Q: A tryptophan on the target lies where the binder's first and third helices both come to rest. The target is a GNAT family acetyltransferase from Bacillaceae, with this sequence: MKWTIDEQDFSWRLAEASDLDSVLSLLQQAGRWLQTKNTTQWDYYVTDLQGNTAEVKESINRHHTYILESGRKAIASITLDDSPSEWDYSIWGEKAIEVPALYVHRMVVHRDYAGKNIGGRLMEWAREVAKEKGKKCIRFDCLASNSGLNQYYQKRYRRVGIANVYGQHSKYEISL

The starting minibinder, 73 residues long, is: MSPEELRELIRRFREFLRRLRDSTLTPSDSDSAVSSSDADELTPEELRESLRRGNPPIIRLFRAFLRKLAAEQ

How do they fit together?

A: That tryptophan is Trp87, touched by binder Leu20 and Arg21 in helix 1 and Leu61 in helix 3. The loop after helix 1 reaches a hydrophobic patch around target Met107, Phe140 and Tyr153. These structures are computed, so every effect on binding is a prediction, not a measurement.

Q: What does Arg21Trp do in helix 1?

A: Predicted affinity is lower. The tryptophan keeps arginine's packing partners and adds a hydrogen bond to target His169, but neighbouring binder Asp22 loses its hydrogen bonds with target Trp42. The bulky ring may nudge that neighbour out of place.

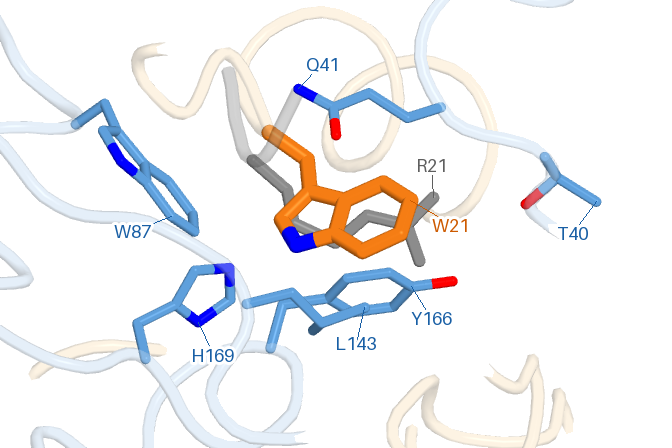
Arg21Trp, with the old side chain gray, the new one orange and target residues, including Trp87, Tyr166 and His169, blue. In every panel, a dashed line is a polar contact in that particular model; only those that persist from model to model count as bonds in the text.

Q: What about Ser23Ala, Thr24Ser, Thr26Phe and Ser28Val, where helix 1 becomes loop?

A: Predicted binding is about the same, so the starting design stays. Binder Phe26 settles against target Met107, Phe140 and Tyr153, but threonine's backbone hydrogen bond with Met107 goes, and binder Leu25 leaves target Val104, Met107 and Met123. Gains and losses may cancel.

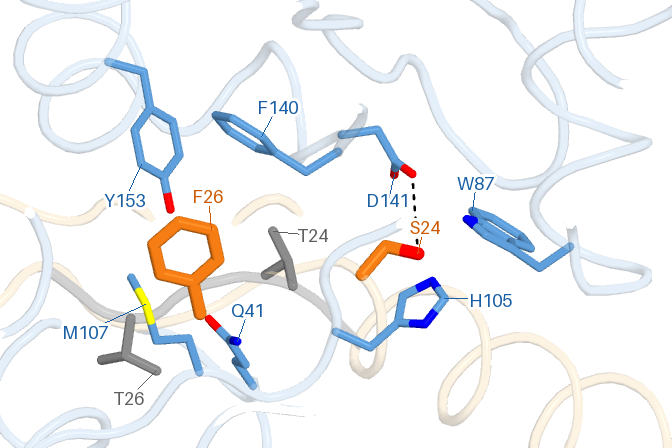
Thr26Phe and Thr24Ser, with target Trp87, Met107, Phe140, Asp141 and Tyr153.

Q: And Asp29Phe, further along the loop?

A: It is predicted to impair binding severely. The aspartate hydrogen bonds to target Tyr152, which a phenylalanine side chain cannot do. The variant cannot be placed reliably on the target, so whether bulk or lost polarity matters more is unclear.

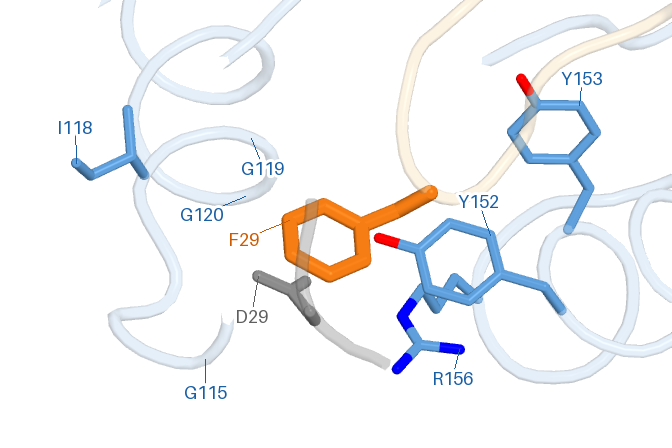
Asp29Phe laid onto the earlier pose, near target Gly119, Tyr152 and Tyr153.

Q: How does Leu20Gln fare in helix 1?

A: The modelled interface improves, making this the best design so far. Glutamine still lies against target Trp87 and adds a hydrogen bond to target Glu55, which also gains a salt bridge from binder Arg19. A polar tip seems to suit this spot between a ring and an acid.

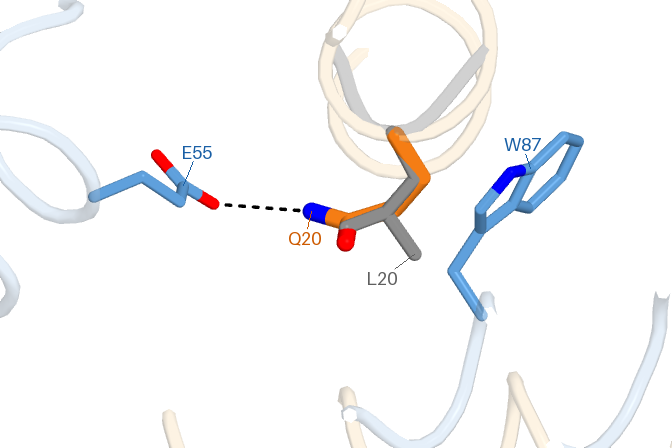
Leu20Gln, with target Glu55 and Trp87.

Q: With Gln20 carried forward, what comes of Arg18Met, Ser23Lys, Val34Phe and Lys68Ile?

A: Together they are expected to hurt. Binder Phe34 reaches target Asn146 and Leu149, but Met18 and Ile68 give up salt bridges to target Asp43 and Glu58. Binder Lys23 pairs with target Glu55 in place of Arg19, while approaching the like charge of target Arg106. Any of these could contribute.

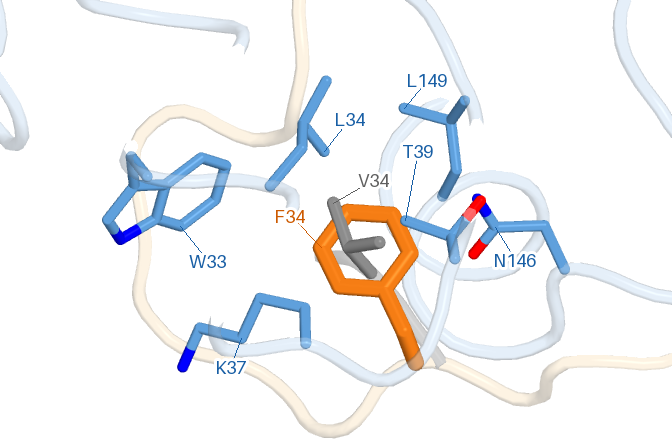
Val34Phe, with target Trp33, Leu34, Lys37, Asn146 and Leu149.

Q: What if the loop takes Asp29Ala?

A: That is predicted to diminish binding. Alanine touches target Tyr152 but loses aspartate's hydrogen bonds to it and to the backbone of target Gly119. Since small and large nonpolar replacements both fare worse, those polar contacts probably matter.

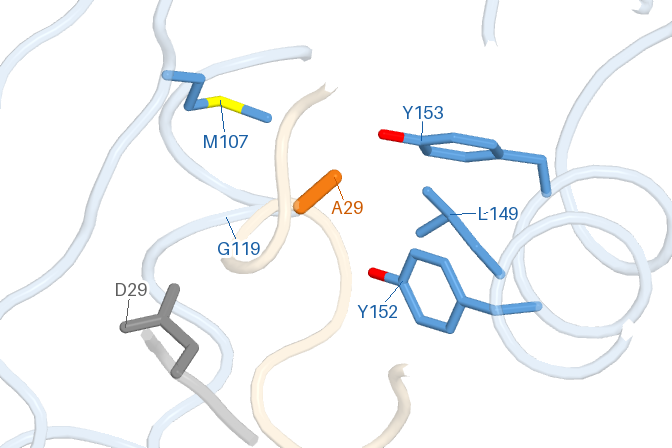
Asp29Ala, with the old binder laid onto the new pose, near target Gly119 and Tyr152.

Q: How about Phe16Glu, Glu41Gln, Pro57Ala and Leu61Tyr?

A: The modelled interface deteriorates sharply, with no dependable placement of the binder. Beforehand, Pro57 and Leu61 in helix 3 rest on target Val165, Glu86 and Trp87, and binder Glu41 on target Tyr166. Disturbing that fit is a plausible cause, though no mutation is isolated.

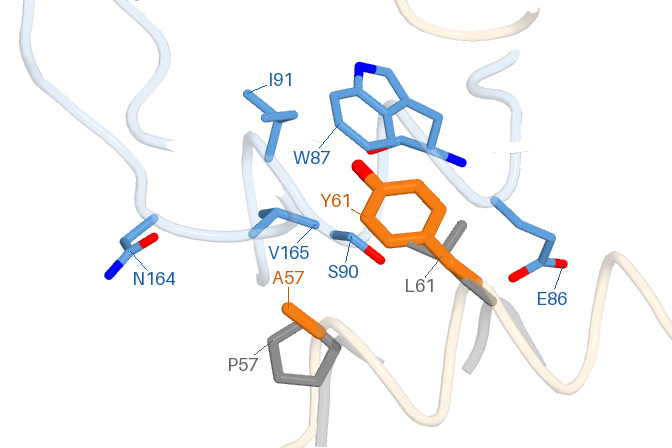
Leu61Tyr and Pro57Ala laid onto the earlier pose, with target Glu86, Trp87 and Val165.

Q: What does Thr24Ser do alone?

A: Predicted affinity hardly moves, and threonine stays. At the end of helix 1, serine trades packing against target Phe140 for a backbone hydrogen bond with target Arg106. The methyl group appears dispensable here.

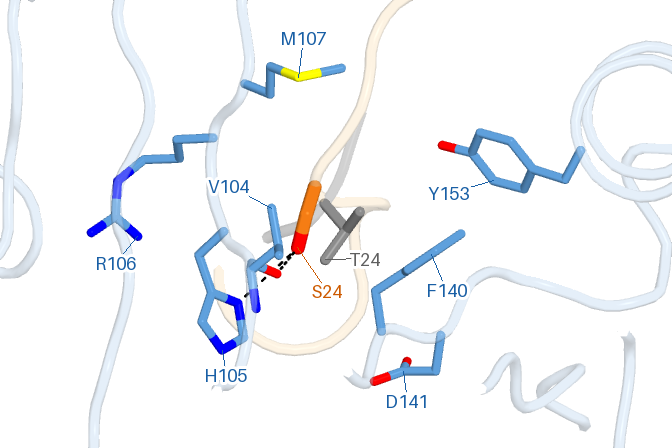
Thr24Ser, with target Arg106, Phe140 and Asp141.

Q: And Arg19Lys, Leu25Ala, Val34Ala and Arg60Lys?

A: This design is predicted to impair binding. The lysines fail to keep the arginines' salt bridges to target Glu55 and Glu86, and binder Ala34 loses valine's snug contact around target Trp33 and Leu34. Keeping the charge may not be enough, but the lost packing could equally be responsible.

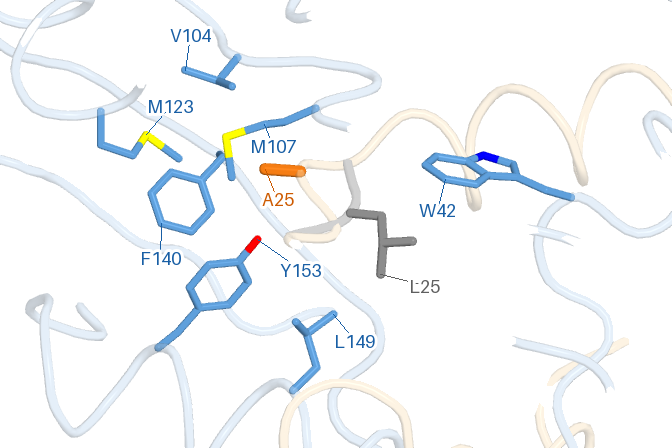
Leu25Ala, with target Met107, Phe140, Leu149 and Tyr153.

Q: What happens with Ser23Ala, Leu25Gln, Thr26Phe and Ser36Asn?

A: They are predicted to boost binding, and all four enter the best design so far. Binder Phe26 keeps threonine's backbone hydrogen bond to target Tyr153 and nestles among Met107, Met123, Phe140 and Tyr153. Where binder Leu25 only grazes the target, Gln25 hydrogen bonds to target Gln41 and the Leu143 backbone. Binder Arg19 does lose its bridge to target Glu55. Ala23 and Phe26 also appear in the earlier design with Ser28Val, which makes no headway, so the ring may need a polar neighbour instead of a competing leucine. No design tests that pairing alone.

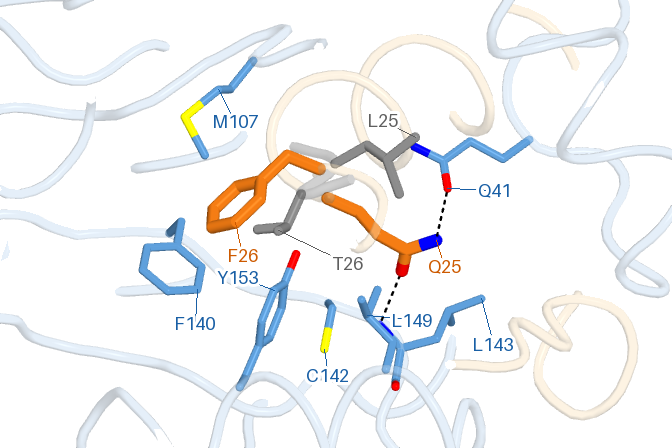
Leu25Gln and Thr26Phe, with target Gln41, Met107, Phe140, Leu143 and Tyr153.

Q: From there, what do Arg18Glu, Asp22Ser, Pro57Glu and Leu61Asn do?

A: Predicted affinity is far lower, and the binder's position becomes uncertain. Binder Arg18 pairs with target Asp43, so glutamate there would probably be repelled. Binder Asp22's hydrogen bonds to target Trp42 and Tyr44 are also at risk, as is the packing of helix 3.

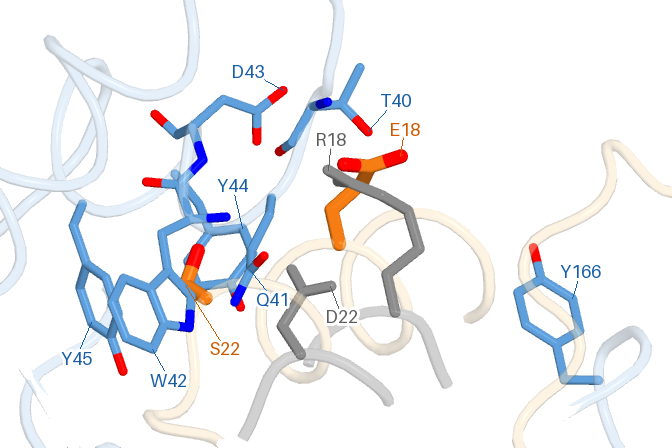
Asp22Ser and Arg18Glu laid onto the earlier pose, with target Trp42, Asp43 and Tyr44.

Q: What about Arg19Lys, Asp31Arg, Glu41Lys and Leu61Lys?

A: They are expected to hurt badly, and no trustworthy arrangement emerges. Judging from the old contacts, charge reversal would break binder Asp31's salt bridge with target Arg111, while binder Lys61 puts a charge where leucine lies against target Trp87.

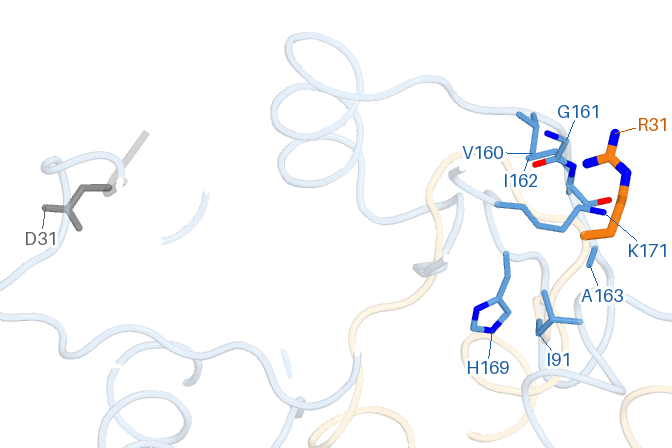
Asp31Arg laid onto the earlier pose, with target Ile162, His169 and Lys171.

Q: How do Arg18Asn, Arg21Lys, Ala39Arg and Glu41Asp turn out?

A: The modelled interface deteriorates greatly. Binder Asn18 hydrogen bonds to target Tyr166 but lacks arginine's links to target Thr40 and Asp43. Binder Lys21 loses target Leu143, and binder Asp41 loses glutamate's hydrogen bond to Tyr166. Shorter side chains may simply fall short of their partners.

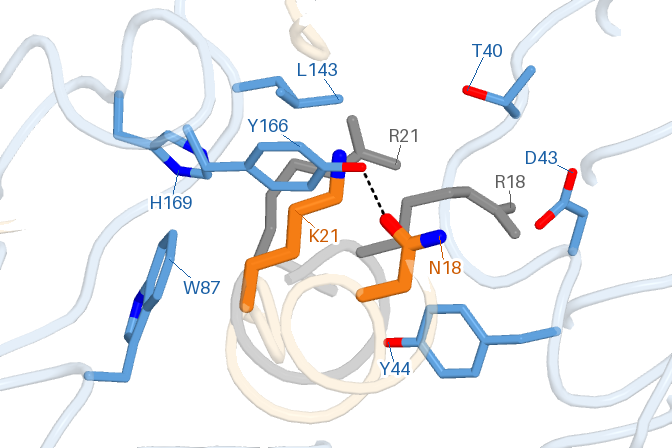
Arg21Lys and Arg18Asn, with target Thr40, Asp43, Trp87 and Tyr166.

Q: And Ala33Gly, in the loop?

A: Predicted binding is essentially unchanged, so alanine stays. It only brushes target Gly148 and Tyr152, and glycine only brushes target Lys37, so little seems to be at stake.

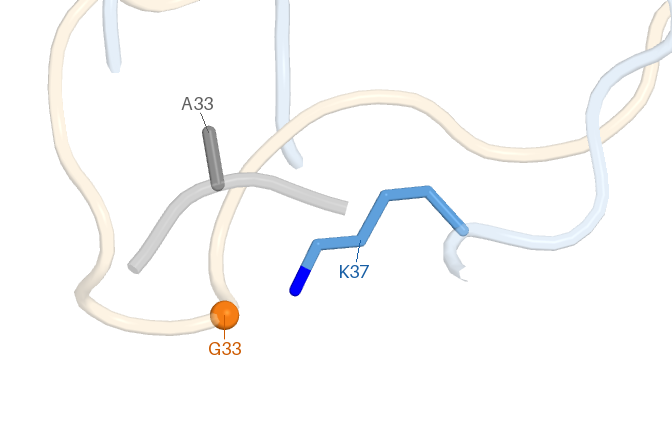
Ala33Gly, with the old binder laid onto the new pose, near target Lys37.

Q: What follows from Leu17Ala, Gln20Met, Arg21Leu and Asn36Asp?

A: The set is predicted to diminish binding steeply, leaving the pose unresolved. Binder Leu17 normally leans on target Tyr166, and Gln20 and Arg21 on target Trp87. Reshaping this face of helix 1 may spoil its fit against those rings.

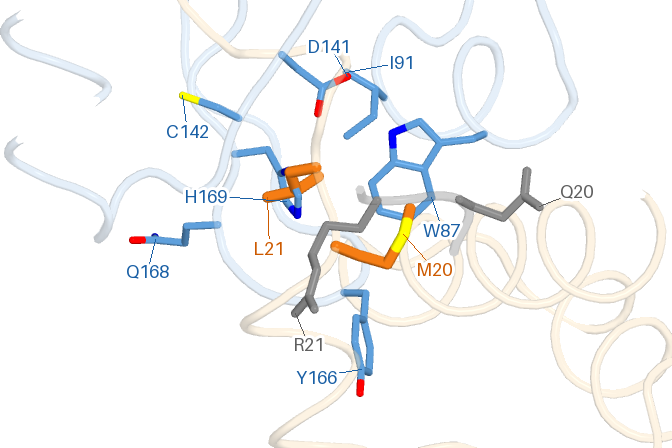
Arg21Leu and Gln20Met laid onto the earlier pose, with target Trp87, Tyr166 and His169.

Q: What about Arg18Ala, Thr24Asn, Asn36Ile and Leu42Tyr?

A: Predicted affinity is much lower, with no reliable new contacts to inspect. Alanine cannot supply binder Arg18's salt bridge. The other mutations may disturb binder Thr24's hydrogen bonds to target Asp141 and binder Leu42's contact with target Tyr166.

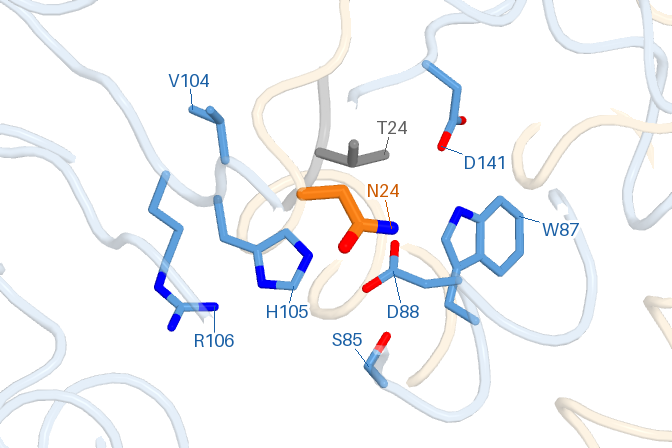
Thr24Asn laid onto the earlier pose, with target Trp87, His105 and Asp141.

Q: What does Thr43Ser do in the loop?

A: It is expected neither to help nor to hurt, and is not kept. Neither side chain holds a lasting contact with the target. Hydrogen bonds to target Arg111 and Asn146 drop out elsewhere, without evident cost.

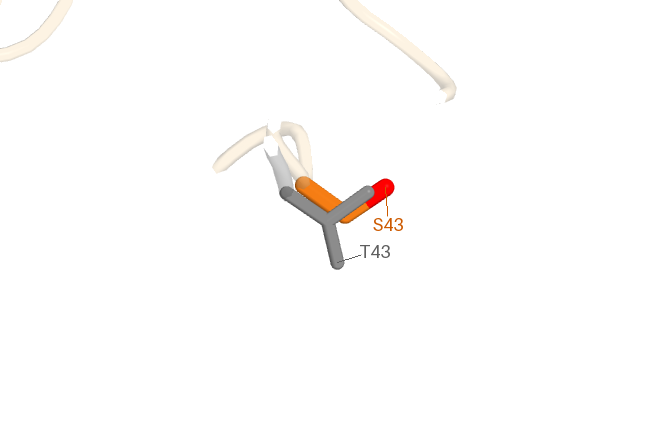
Thr43Ser, with no target residue near enough to draw.

Q: Which design is best overall?

A: The one carrying Leu20Gln, Ser23Ala, Leu25Gln, Thr26Phe and Ser36Asn. Its predicted affinity is higher than the starting design's, and its interface is modelled with confidence. Its sequence is: MSPEELRELIRRFREFLRRQRDATQFPSDSDSAVSNSDADELTPEELRESLRRGNPPIIRLFRAFLRKLAAEQ

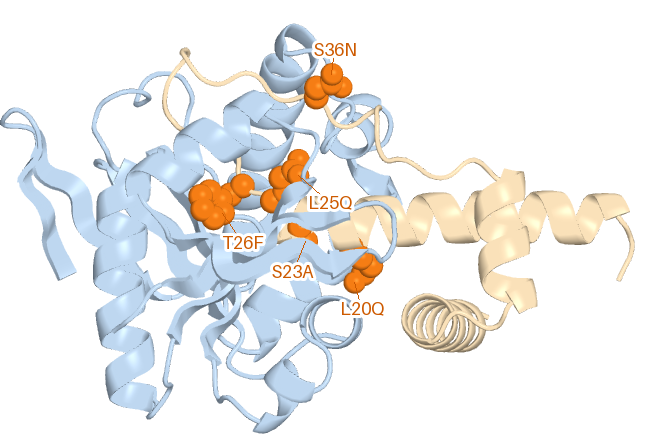
The final complex, with the target pale blue, the binder pale orange and the mutated side chains as orange spheres.

Q: So what does this target want from a binder?

A: In helix 1, the predictions favor long, charged or polar side chains: Arg18 reaching target Thr40 and Asp43, and Gln20 and Arg21 lying against target Trp87. Beside them, binder Asp22 hydrogen bonds to target Trp42 and Tyr44.

In the loop, they favor aromatic Phe26 in the hydrophobic patch together with polar Gln25 at target Gln41, although that gain belongs to a group of mutations. They also favor acidic Asp29 and Asp31, facing target Tyr152 and Arg111. In helix 3, they favor keeping nonpolar Pro57 and Leu61, with arginines at target Glu86.

The clearest things to avoid are tryptophan at binder position 21 and nonpolar residues at 29. Reversing charges or shortening the interface arginines also looks costly, though only combined mutations show it. Small trims at binder positions 24, 33 and 43 make little predicted difference.